# Fitting a minibinder to a NUDIX hydrolase

The target is a NUDIX hydrolase from Hyphomicrobiales: MAKLKARDQKALTSGTPLRQVAALPFRRRKGGGIEVLVLTSRQTRRFIIPKGWAEGPKTWKWAEREALEEAGILGKIKRKPIGQYRYWKRFKSHFGMVEVDVYPLKVENELDSWPEETQRLRKWLSPEEAALLIDEPQLVSLIRKFAR

The starting design is a 64-residue minibinder: MPRYYVMRSPEEAAEVLRIIREKKGDKGLNENIEQWLEGSSSQHADEIRDIVARARELVEADDQ

The two are predicted to dock like this:
């Protein structure tokens, strides 16, 4: 294989993952402990948390917006993330590695109607149920640590 | 949207692994493979694993 020019080699091995932000919606149970809110679709049965791009400073505000738009959730979001997880996102011609900062959101209201209501189902899970259903092991670890 | 950590083909992935091995040895190559596979999800896991496996084969063929 022909050797790439130095500029092209640098482009292949430089940079950072793409960045997204996510809300981890939670509520306290009366008997102690917490539950977390996850989303799924009717087609895939994959379980995720609300996430999207941060297009400016105050990254927690973008996570708060995604919670509203995807999950119909309002509450108090923490300004500092509890950690990160990674996944490969499918684009038209390639995969891109995405690193997601996770911001806990204490749920105050669940709306009956919201922008992605027809595409998403909300489900409250214990940390143990989330560990069984979520594919990303780094996200499972964050949820378990948060729930202690 | 900036483009970072991109997986297009086994040939491109192999070139990345060759550059990493040249600079950081087999240890660095293996660590990068682990990082790539950590991001796999069940939805795309087979496709990502296939690309990485083929890229590894291409790099190992250089040693023959």
């Amino acid at each position: 294989m022909a050797k790439l020019k130095a500029r092209d080699q640098k482009a292949l091995t430089s940079g950072t993952p793409l960045r997204q932000v996510a809300a981890l919606p939670f509520r306290r149970r009366k008997g102690g402990g917490i539950e977390v809110l996850v989303l799924t679709s009717r087609q895939t049965r994959r379980f995720i948390i609300p996430k999207g791009w941060a297009e400016g400073p105050k990254t927690w505000k973008w996570a708060e917006r995604e919670a509203l738009e995807e999950a119909g959730i309002l509450g108090k979001i923490k300004r500092k993330p509890i950690g990160q997880y990674r996944y490969w996102k499918r684009f038209k011609s390639h995969f891109g590695m995405v690193e997601v900062d996770v911001y806990p959101l204490k749920v105050e209201n669940e709306l009956d109607s919201w922008p992605e209501e027809t595409q998403r189902l909300r489900k409250w899970l214990s940390p143990e149920e989330a560990a069984l259903l979520i594919d990303e092991p780094q996200l499972v670890s964050l949820i378990r640590k948060f729930a202690r | 949207m900036p483009r970072y950590y991109v997986m297009r083909s086994p040939e491109e992935a192999a070139e990345v692994l060759r550059i990493i091995r040249e600079k950081k040895g087999d240890k660095g190559l293996n660590e990068n493979i682990e990082q790539w596979l950590e991001g796999s999800s069940s939805q795309h896991a087979d496709e990502i694993r296939d690309i990485v496996a083929r890229a590894r084969e291409l790099v190992e063929a250089d040693d023959q």

The site centres on the target's strand residues R86, Y87, W88, R90, F95, G96 and M97. Around them lie loop residues, including G15 to P17, R46, H94, D135 and E136. The binder meets this surface mainly through its N-terminal loop, helix 2, helix 3 and the loop joining those helices.

Every structure here, and every rise, fall or tie in binding, is a computational estimate and has not been measured. Each trial makes substitutions in the parent sequence, the best binder design up to that point, and is compared with it.

## The N-terminal loop and the helix faces

Trial 1 is V6N + M7Y. Binder V6 rests against target H94, while M7 lies on target W88 and forms a backbone hydrogen bond with F95. Would this variant outcompete the parent for the target?

Prediction: No, plausibly it would lose badly. No reliable bound arrangement emerges. A polar asparagine or a bulky tyrosine may unsettle this stretch, but their effects cannot be separated.

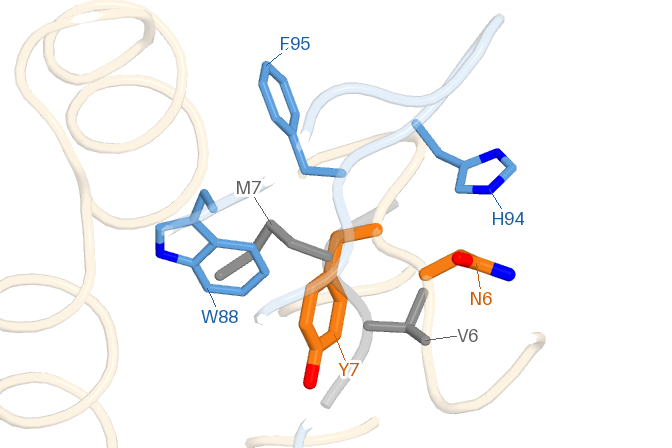
V6N + M7Y beside target W88, H94 and F95, with old side chains gray, new ones orange and target residues blue. Throughout, dashed lines are the polar contacts of just the one model drawn; the text goes by what most predictions agree on, which may be fewer bonds.

Trial 2 is E12L + E15M + Q43S + E47I. Binder E12 has no lasting contact, E15 touches target L4, and Q43 hydrogen-bonds to target R46. E47 forms a salt bridge with target R90 and leans on F95. Would you call the result a stronger or weaker binder?

Prediction: Much weaker. The model cannot place it with confidence. Removing the partners of both target arginines could contribute.

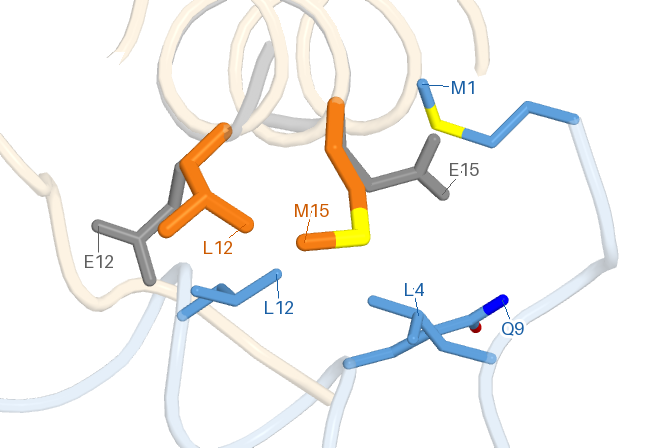
E15M and E12L, overlaid on the parent's pose, near target L4, Q9 and L12.

## Helix 2 and the surrounding contacts

Trial 3 is G39A. This binder glycine in helix 2 makes a backbone hydrogen bond with target W88. Which direction does the predicted affinity move?

Prediction: Upward, and this becomes the parent sequence. A39 keeps the bond and adds contact with target R86 and Y87, while binder Y4 gains a backbone bond to target L12. The methyl group probably fills a small gap, and alanine also favors a helix more than glycine does.

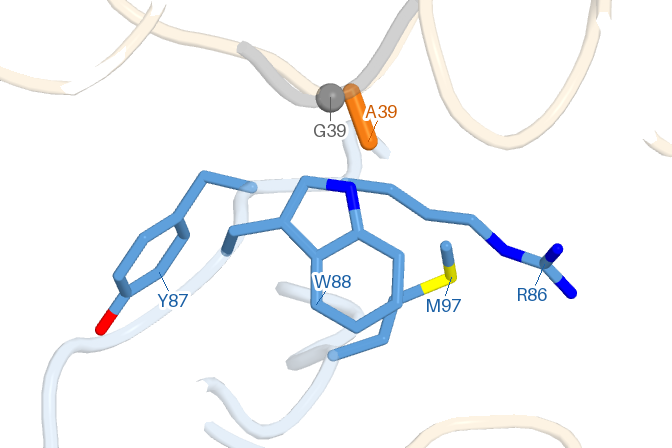
G39A beside target R86, Y87, W88 and M97.

Trial 4 is P2V + E15N + V16A + E38Q. In the parent, binder P2 touches target G15 and T16, E15 touches target L4 and L12, and V16 also meets L12. E38 grazes target P137 and Q138. Would the variant outcompete its parent?

Prediction: No, plausibly it would lose. The binder shifts, V2 only brushes target T13, N15 and A16 make no lasting contact, and binder Y4 loses its backbone bond. Q38 behaves much as before, so lost packing around the target's N-terminal region is a likely cause.

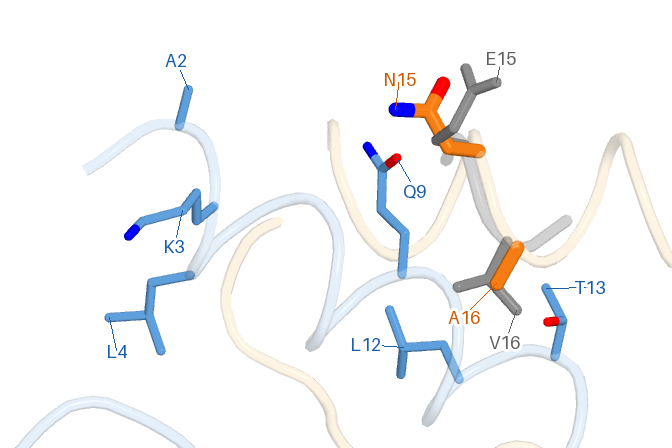
E15N and V16A near target L4, Q9, L12 and T13.

Trial 5 is M7L + Q43E. Binder M7 contacts target W88 and bonds to the F95 backbone, while Q43 now only skims target R46. Is the result a stronger or weaker binder?

Prediction: Neither; it is comparable to before, and the parent stays. L7 keeps the backbone bond and touches both aromatic residues, and E43 forms a salt bridge with target R46. That charge pair brings no evident net gain, perhaps because water competes for it.

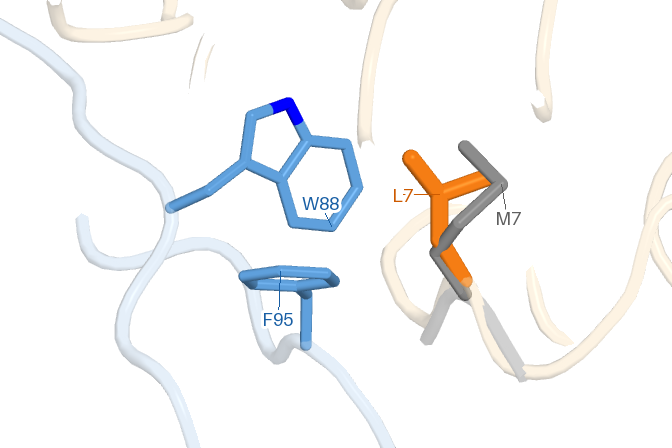
M7L against target W88 and F95.

Trial 6 is R18E + E47L. Binder R18 has no regular target partner, and E47 pairs with target R90 while touching F95. Which way does the expected affinity move?

Prediction: Downward. L47 still touches target F95 but cannot form the salt bridge, and E18 stays out of contact. The lost charge pair is the visible explanation, although reversing the charge at 18 could also matter.

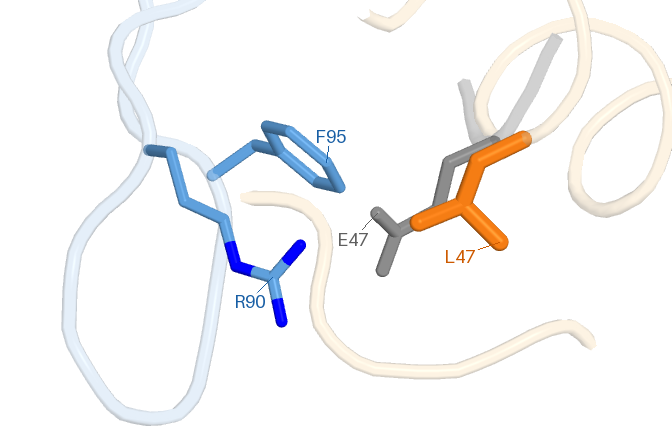
E47L beside target R90 and F95.

Trial 7 is V6A + A39G. Binder V6 sits against target H94. A39 meets target R86 and Y87 and bonds to the W88 backbone. Would this pair outcompete the parent?

Prediction: No, plausibly it would lose by a wide margin. Both smaller residues only graze the target, the bond at 39 disappears, and binder Y4 moves from target L12 toward H94. Trial 3 suggests that losing the alanine explains part of this, and V6A may add to it.

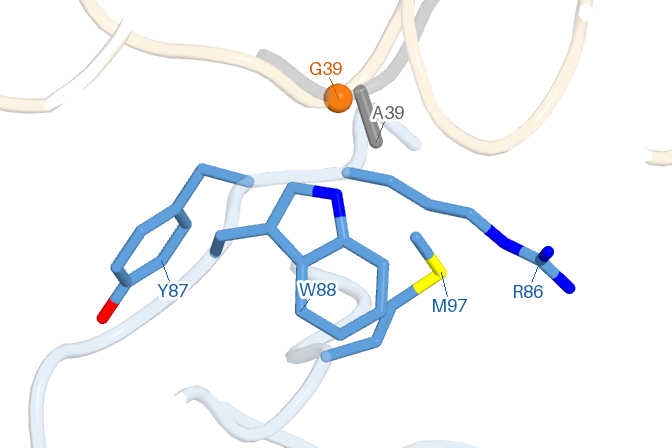
A39G beside target R86, Y87, W88 and M97.

## The binder's loops and the start of helix 3

Trial 8 is Y5F + I20H + N32L + S42G. Binder Y5 lies against target G15, T16, P17 and M97, with a backbone bond to M97. I20 and N32 have no lasting target contacts, and S42 hydrogen-bonds to target D135. Would you expect a stronger or weaker binder?

Prediction: Stronger, and all four substitutions carry forward. F5 preserves the tyrosine's contacts, while H20 and L32 remain off the interface. G42 only brushes target R46 and D135, but binder S41 now settles against D135 and E136, and Y4 loses its backbone bond. Glycine may let the loop fit more closely, though no substitution can be credited alone.

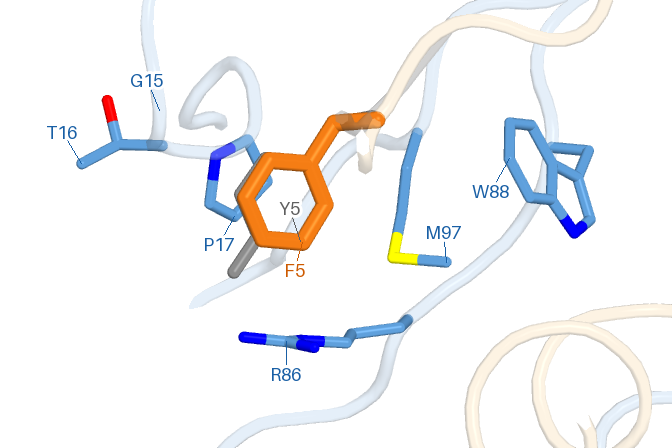
Y5F among target G15, T16, P17 and M97.

Trial 9 is S40A + H44D. Binder S40 lightly touches target W88, and H44 lies against target R90 and F95. Where does the predicted affinity go?

Prediction: Upward, giving a new parent sequence. D44 keeps those contacts and adds a salt bridge to target R90, while A40 remains peripheral. Binder A39 now presses on target W88, S41 hydrogen-bonds to E136, and the G42 backbone bonds to D135. The gain could come from the charge pair, the better-seated loop or both.

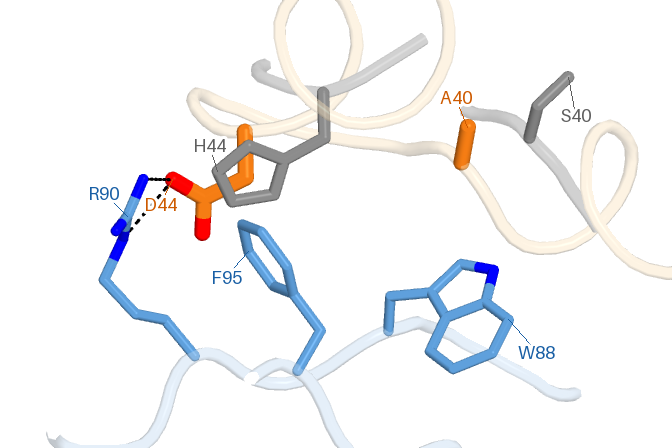
H44D and S40A near target W88, R90 and F95.

## Side chains facing the target's strands

Trial 10 is F5S + V6W. Binder F5 spans target G15 to P17 and M97, and V6 contacts target H94. Would the variant beat its parent to the target?

Prediction: No, plausibly it would fall far behind. No dependable binding position is found. Serine gives up a broad nonpolar surface, and tryptophan may crowd its neighbors; either could dislodge the loop.

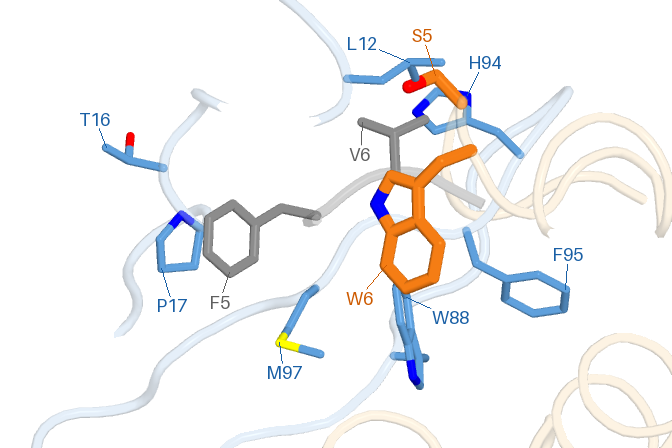
F5S + V6W, superimposed on the parent's pose, near target T16, P17, H94 and M97.

Trial 11 is E15V + A39L. Binder E15 has no persistent contact in this parent. A39 fits against target R86, Y87 and W88, with its backbone bond to W88. Would you call the result stronger or weaker?

Prediction: Much weaker. V15 stays out of contact. L39 reaches target M97 but loses Y87 and the backbone bond, and the binder loop loses its bonds to target D135 and E136. The larger side chain plausibly props the backbones apart.

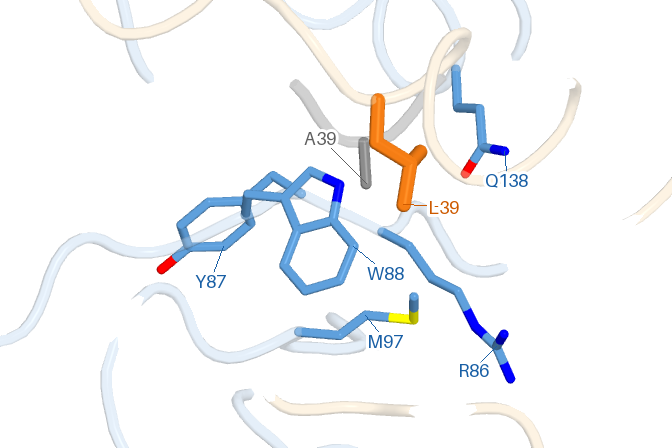
A39L among target R86, Y87, W88 and M97.

Trial 12 is V16I + D44V. Binder V16 now has no steady target partner, while D44 touches target F95 and pairs with R90. Which direction does the modelled affinity move?

Prediction: Nowhere; it stays about level, and the parent is kept. I16 makes no lasting contact. V44 loses the salt bridge but lies against target W88, R90 and F95. Nonpolar packing may make up for the charge, so an acid seems optional here.

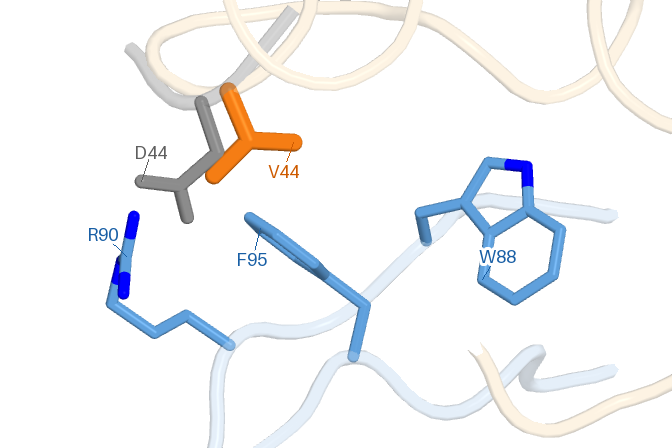
D44V beside target W88, R90 and F95.

Trial 13 is R18W + I48L. Binder R18 makes no lasting target contact, and I48 nestles against target W88 and F95. Would this variant outcompete the parent?

Prediction: No, plausibly it would lose heavily. L48 touches the same residues, and W18 merely grazes target Q9. The contacts do not explain the drop, and either substitution could be responsible.

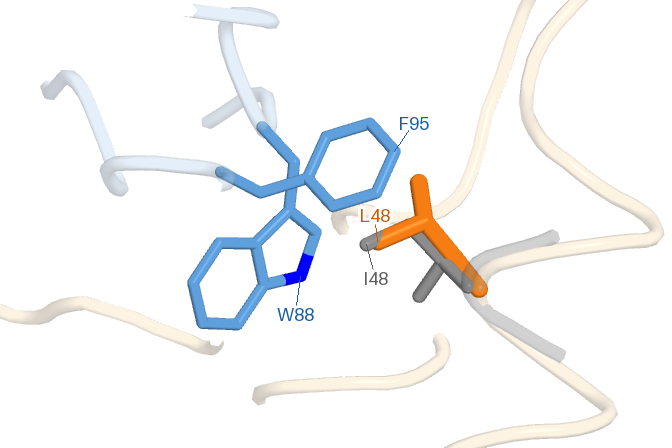
I48L against target W88 and F95.

Trial 14 is F5V alone. The binder's phenylalanine covers target G15, T16, P17 and M97 and bonds to the M97 backbone. Does valine make a stronger or weaker binder?

Prediction: Weaker. V5 makes only glancing contacts and loses the backbone bond, while binder Y4 moves onto target T16 and P17. Valine appears too short to span the space the ring occupies.

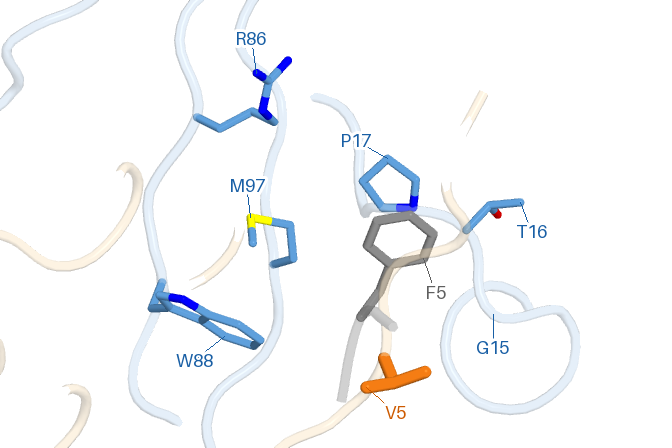
F5V near target G15, T16, P17 and M97.

Trial 15 is A39P + A40S. Binder A39 contacts target R86 through W88 and bonds to the W88 backbone, while A40 just brushes W88. Which way does the expected affinity go?

Prediction: Sharply downward. P39 still meets target R86 and Y87 but loses W88 and the bond. S40 makes only faint contacts, and binder S41 loses its bond to target E136. Proline is the likelier cause, since its ring constrains the backbone and can distort a helix, though it is not tested alone.

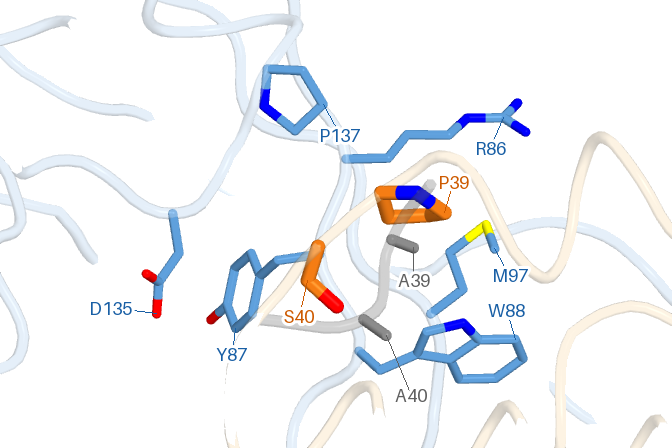
A39P + A40S near target R86, Y87, W88, D135 and P137.

Trial 16 is A39I alone, replacing the binder alanine that touches target R86, Y87 and W88 and bonds to the W88 backbone. Would it outcompete the parent?

Prediction: No, plausibly it would lose. I39 touches all those residues and target M97 too, yet the backbone bond is gone and binder S41 leaves target E136. As with leucine, extra bulk seems to cost the close approach that hydrogen bonding needs.

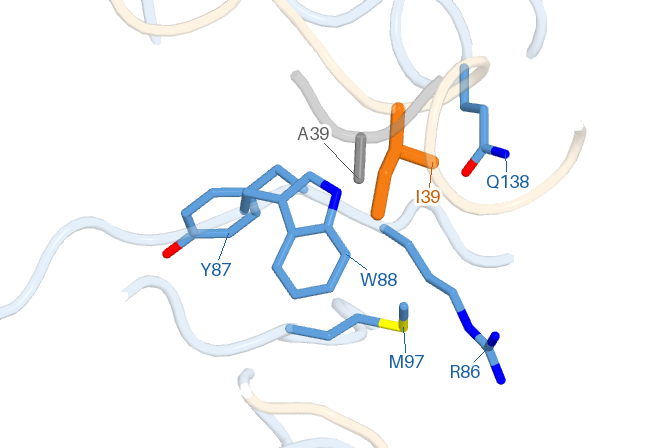
A39I among target R86, Y87, W88 and M97.

## The N-terminal loop and the face around target F95

Trial 17 is M7L + R8Y. Binder M7 rests on target W88 and F95, with a backbone bond to F95, and R8 lies along target H94. Would you expect a stronger or weaker binder?

Prediction: Much weaker. Both new residues retain the old contacts, which leaves the drop unexplained. Because M7L appears tolerated in trial 5, suspicion falls on R8Y, although that trial has a different parent and a second substitution.

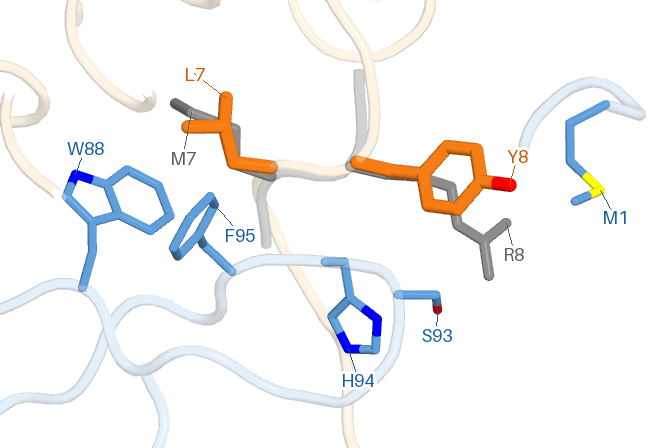
M7L + R8Y beside target W88, H94 and F95.

Trial 18 is F5L alone. Binder F5 contacts target G15 to P17 and M97, and bonds to the M97 backbone. Which direction does the predicted affinity move?

Prediction: Downward. L5 keeps the bond and the contacts with target G15 to P17, but no longer packs against M97, which binder A39 now touches. Together with F5V, this suggests that the site rewards an aromatic ring's reach and flat face over nonpolar character alone.

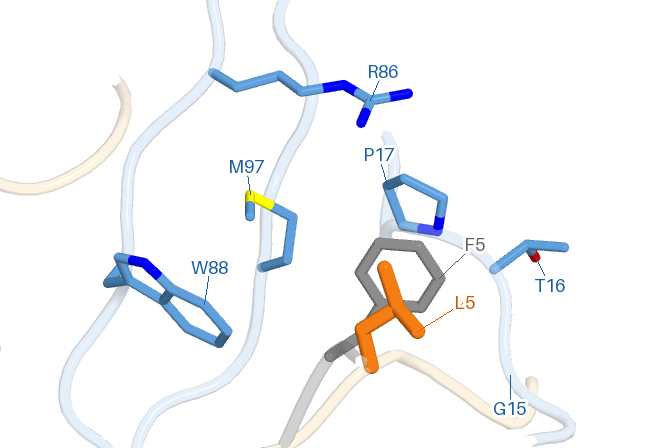
F5L near target G15, T16, P17 and M97.

Trial 19 is E15F + K23R + G42K + E47K. Binder E15 and K23 have no lasting target contacts. The G42 backbone bonds to target D135, and E47 pairs with target R90 and touches F95. Would the variant outcompete its parent?

Prediction: No, plausibly it would lose badly. The complex has no trustworthy modelled arrangement. K47 would put a positive charge beside target R90, and K42 may restrict the loop, but their shares are unknown.

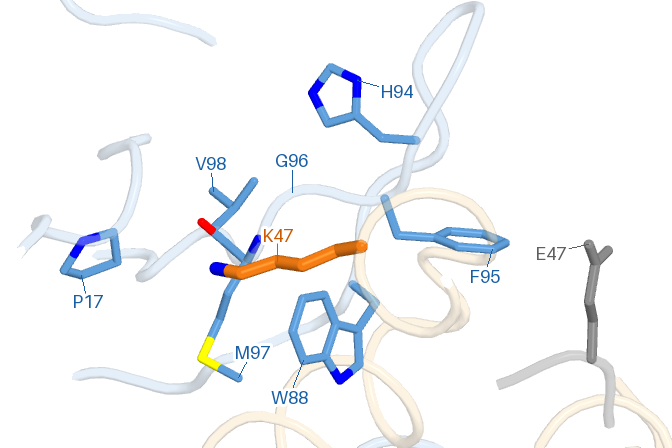
E47K, laid over the parent's pose, near target W88, H94 and F95.

## What this target asks of a binder

The best design overall comes from trial 9: MPRYFVMRSPEEAAEVLRIHREKKGDKGLNELIEQWLEAASGQDADEIRDIVARARELVEADDQ

It carries Y5F + I20H + N32L + G39A + S40A + S42G + H44D. It is predicted to bind far better than the starting design, and its interface is modelled with confidence.

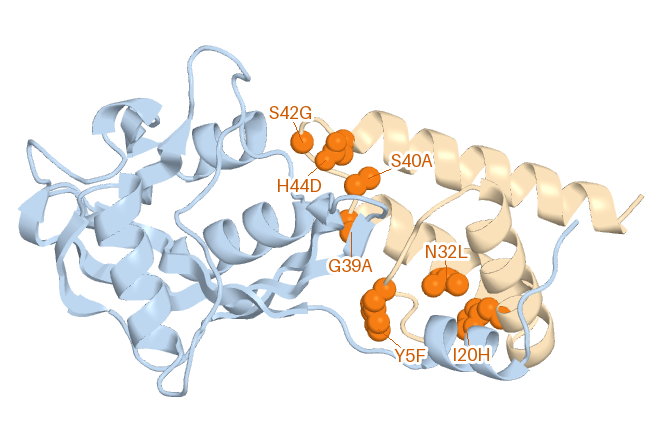
The whole final complex, with the target pale blue, the binder pale orange and side chains that differ from the start as orange spheres.

The predictions favor a binder that holds backbone hydrogen bonds to target M97, F95 and W88, through binder positions 5, 7 and 39. Single substitutions give the clearest guidance. Position 5 prefers an aromatic ring to valine or leucine. Position 39 prefers alanine, with glycine apparently too small and isoleucine too large; variants carrying leucine or proline there also fare poorly.

Around target W88 and F95, the favored design places nonpolar side chains at binder M7, W36, I48 and I51, although W36 and I51 are never varied. It also keeps V6 and R8 against target H94, and pairs S41 and a flexible G42 with target E136 and D135.

Beside target R90, the predictions favor keeping binder E47, since every variant that replaces it loses, though always alongside other substitutions. Position 44 appears to accept either aspartate or valine. The main things to avoid are extra bulk that disrupts backbone bonding, loss of the ring at position 5 and, more tentatively, a positive charge facing target R90.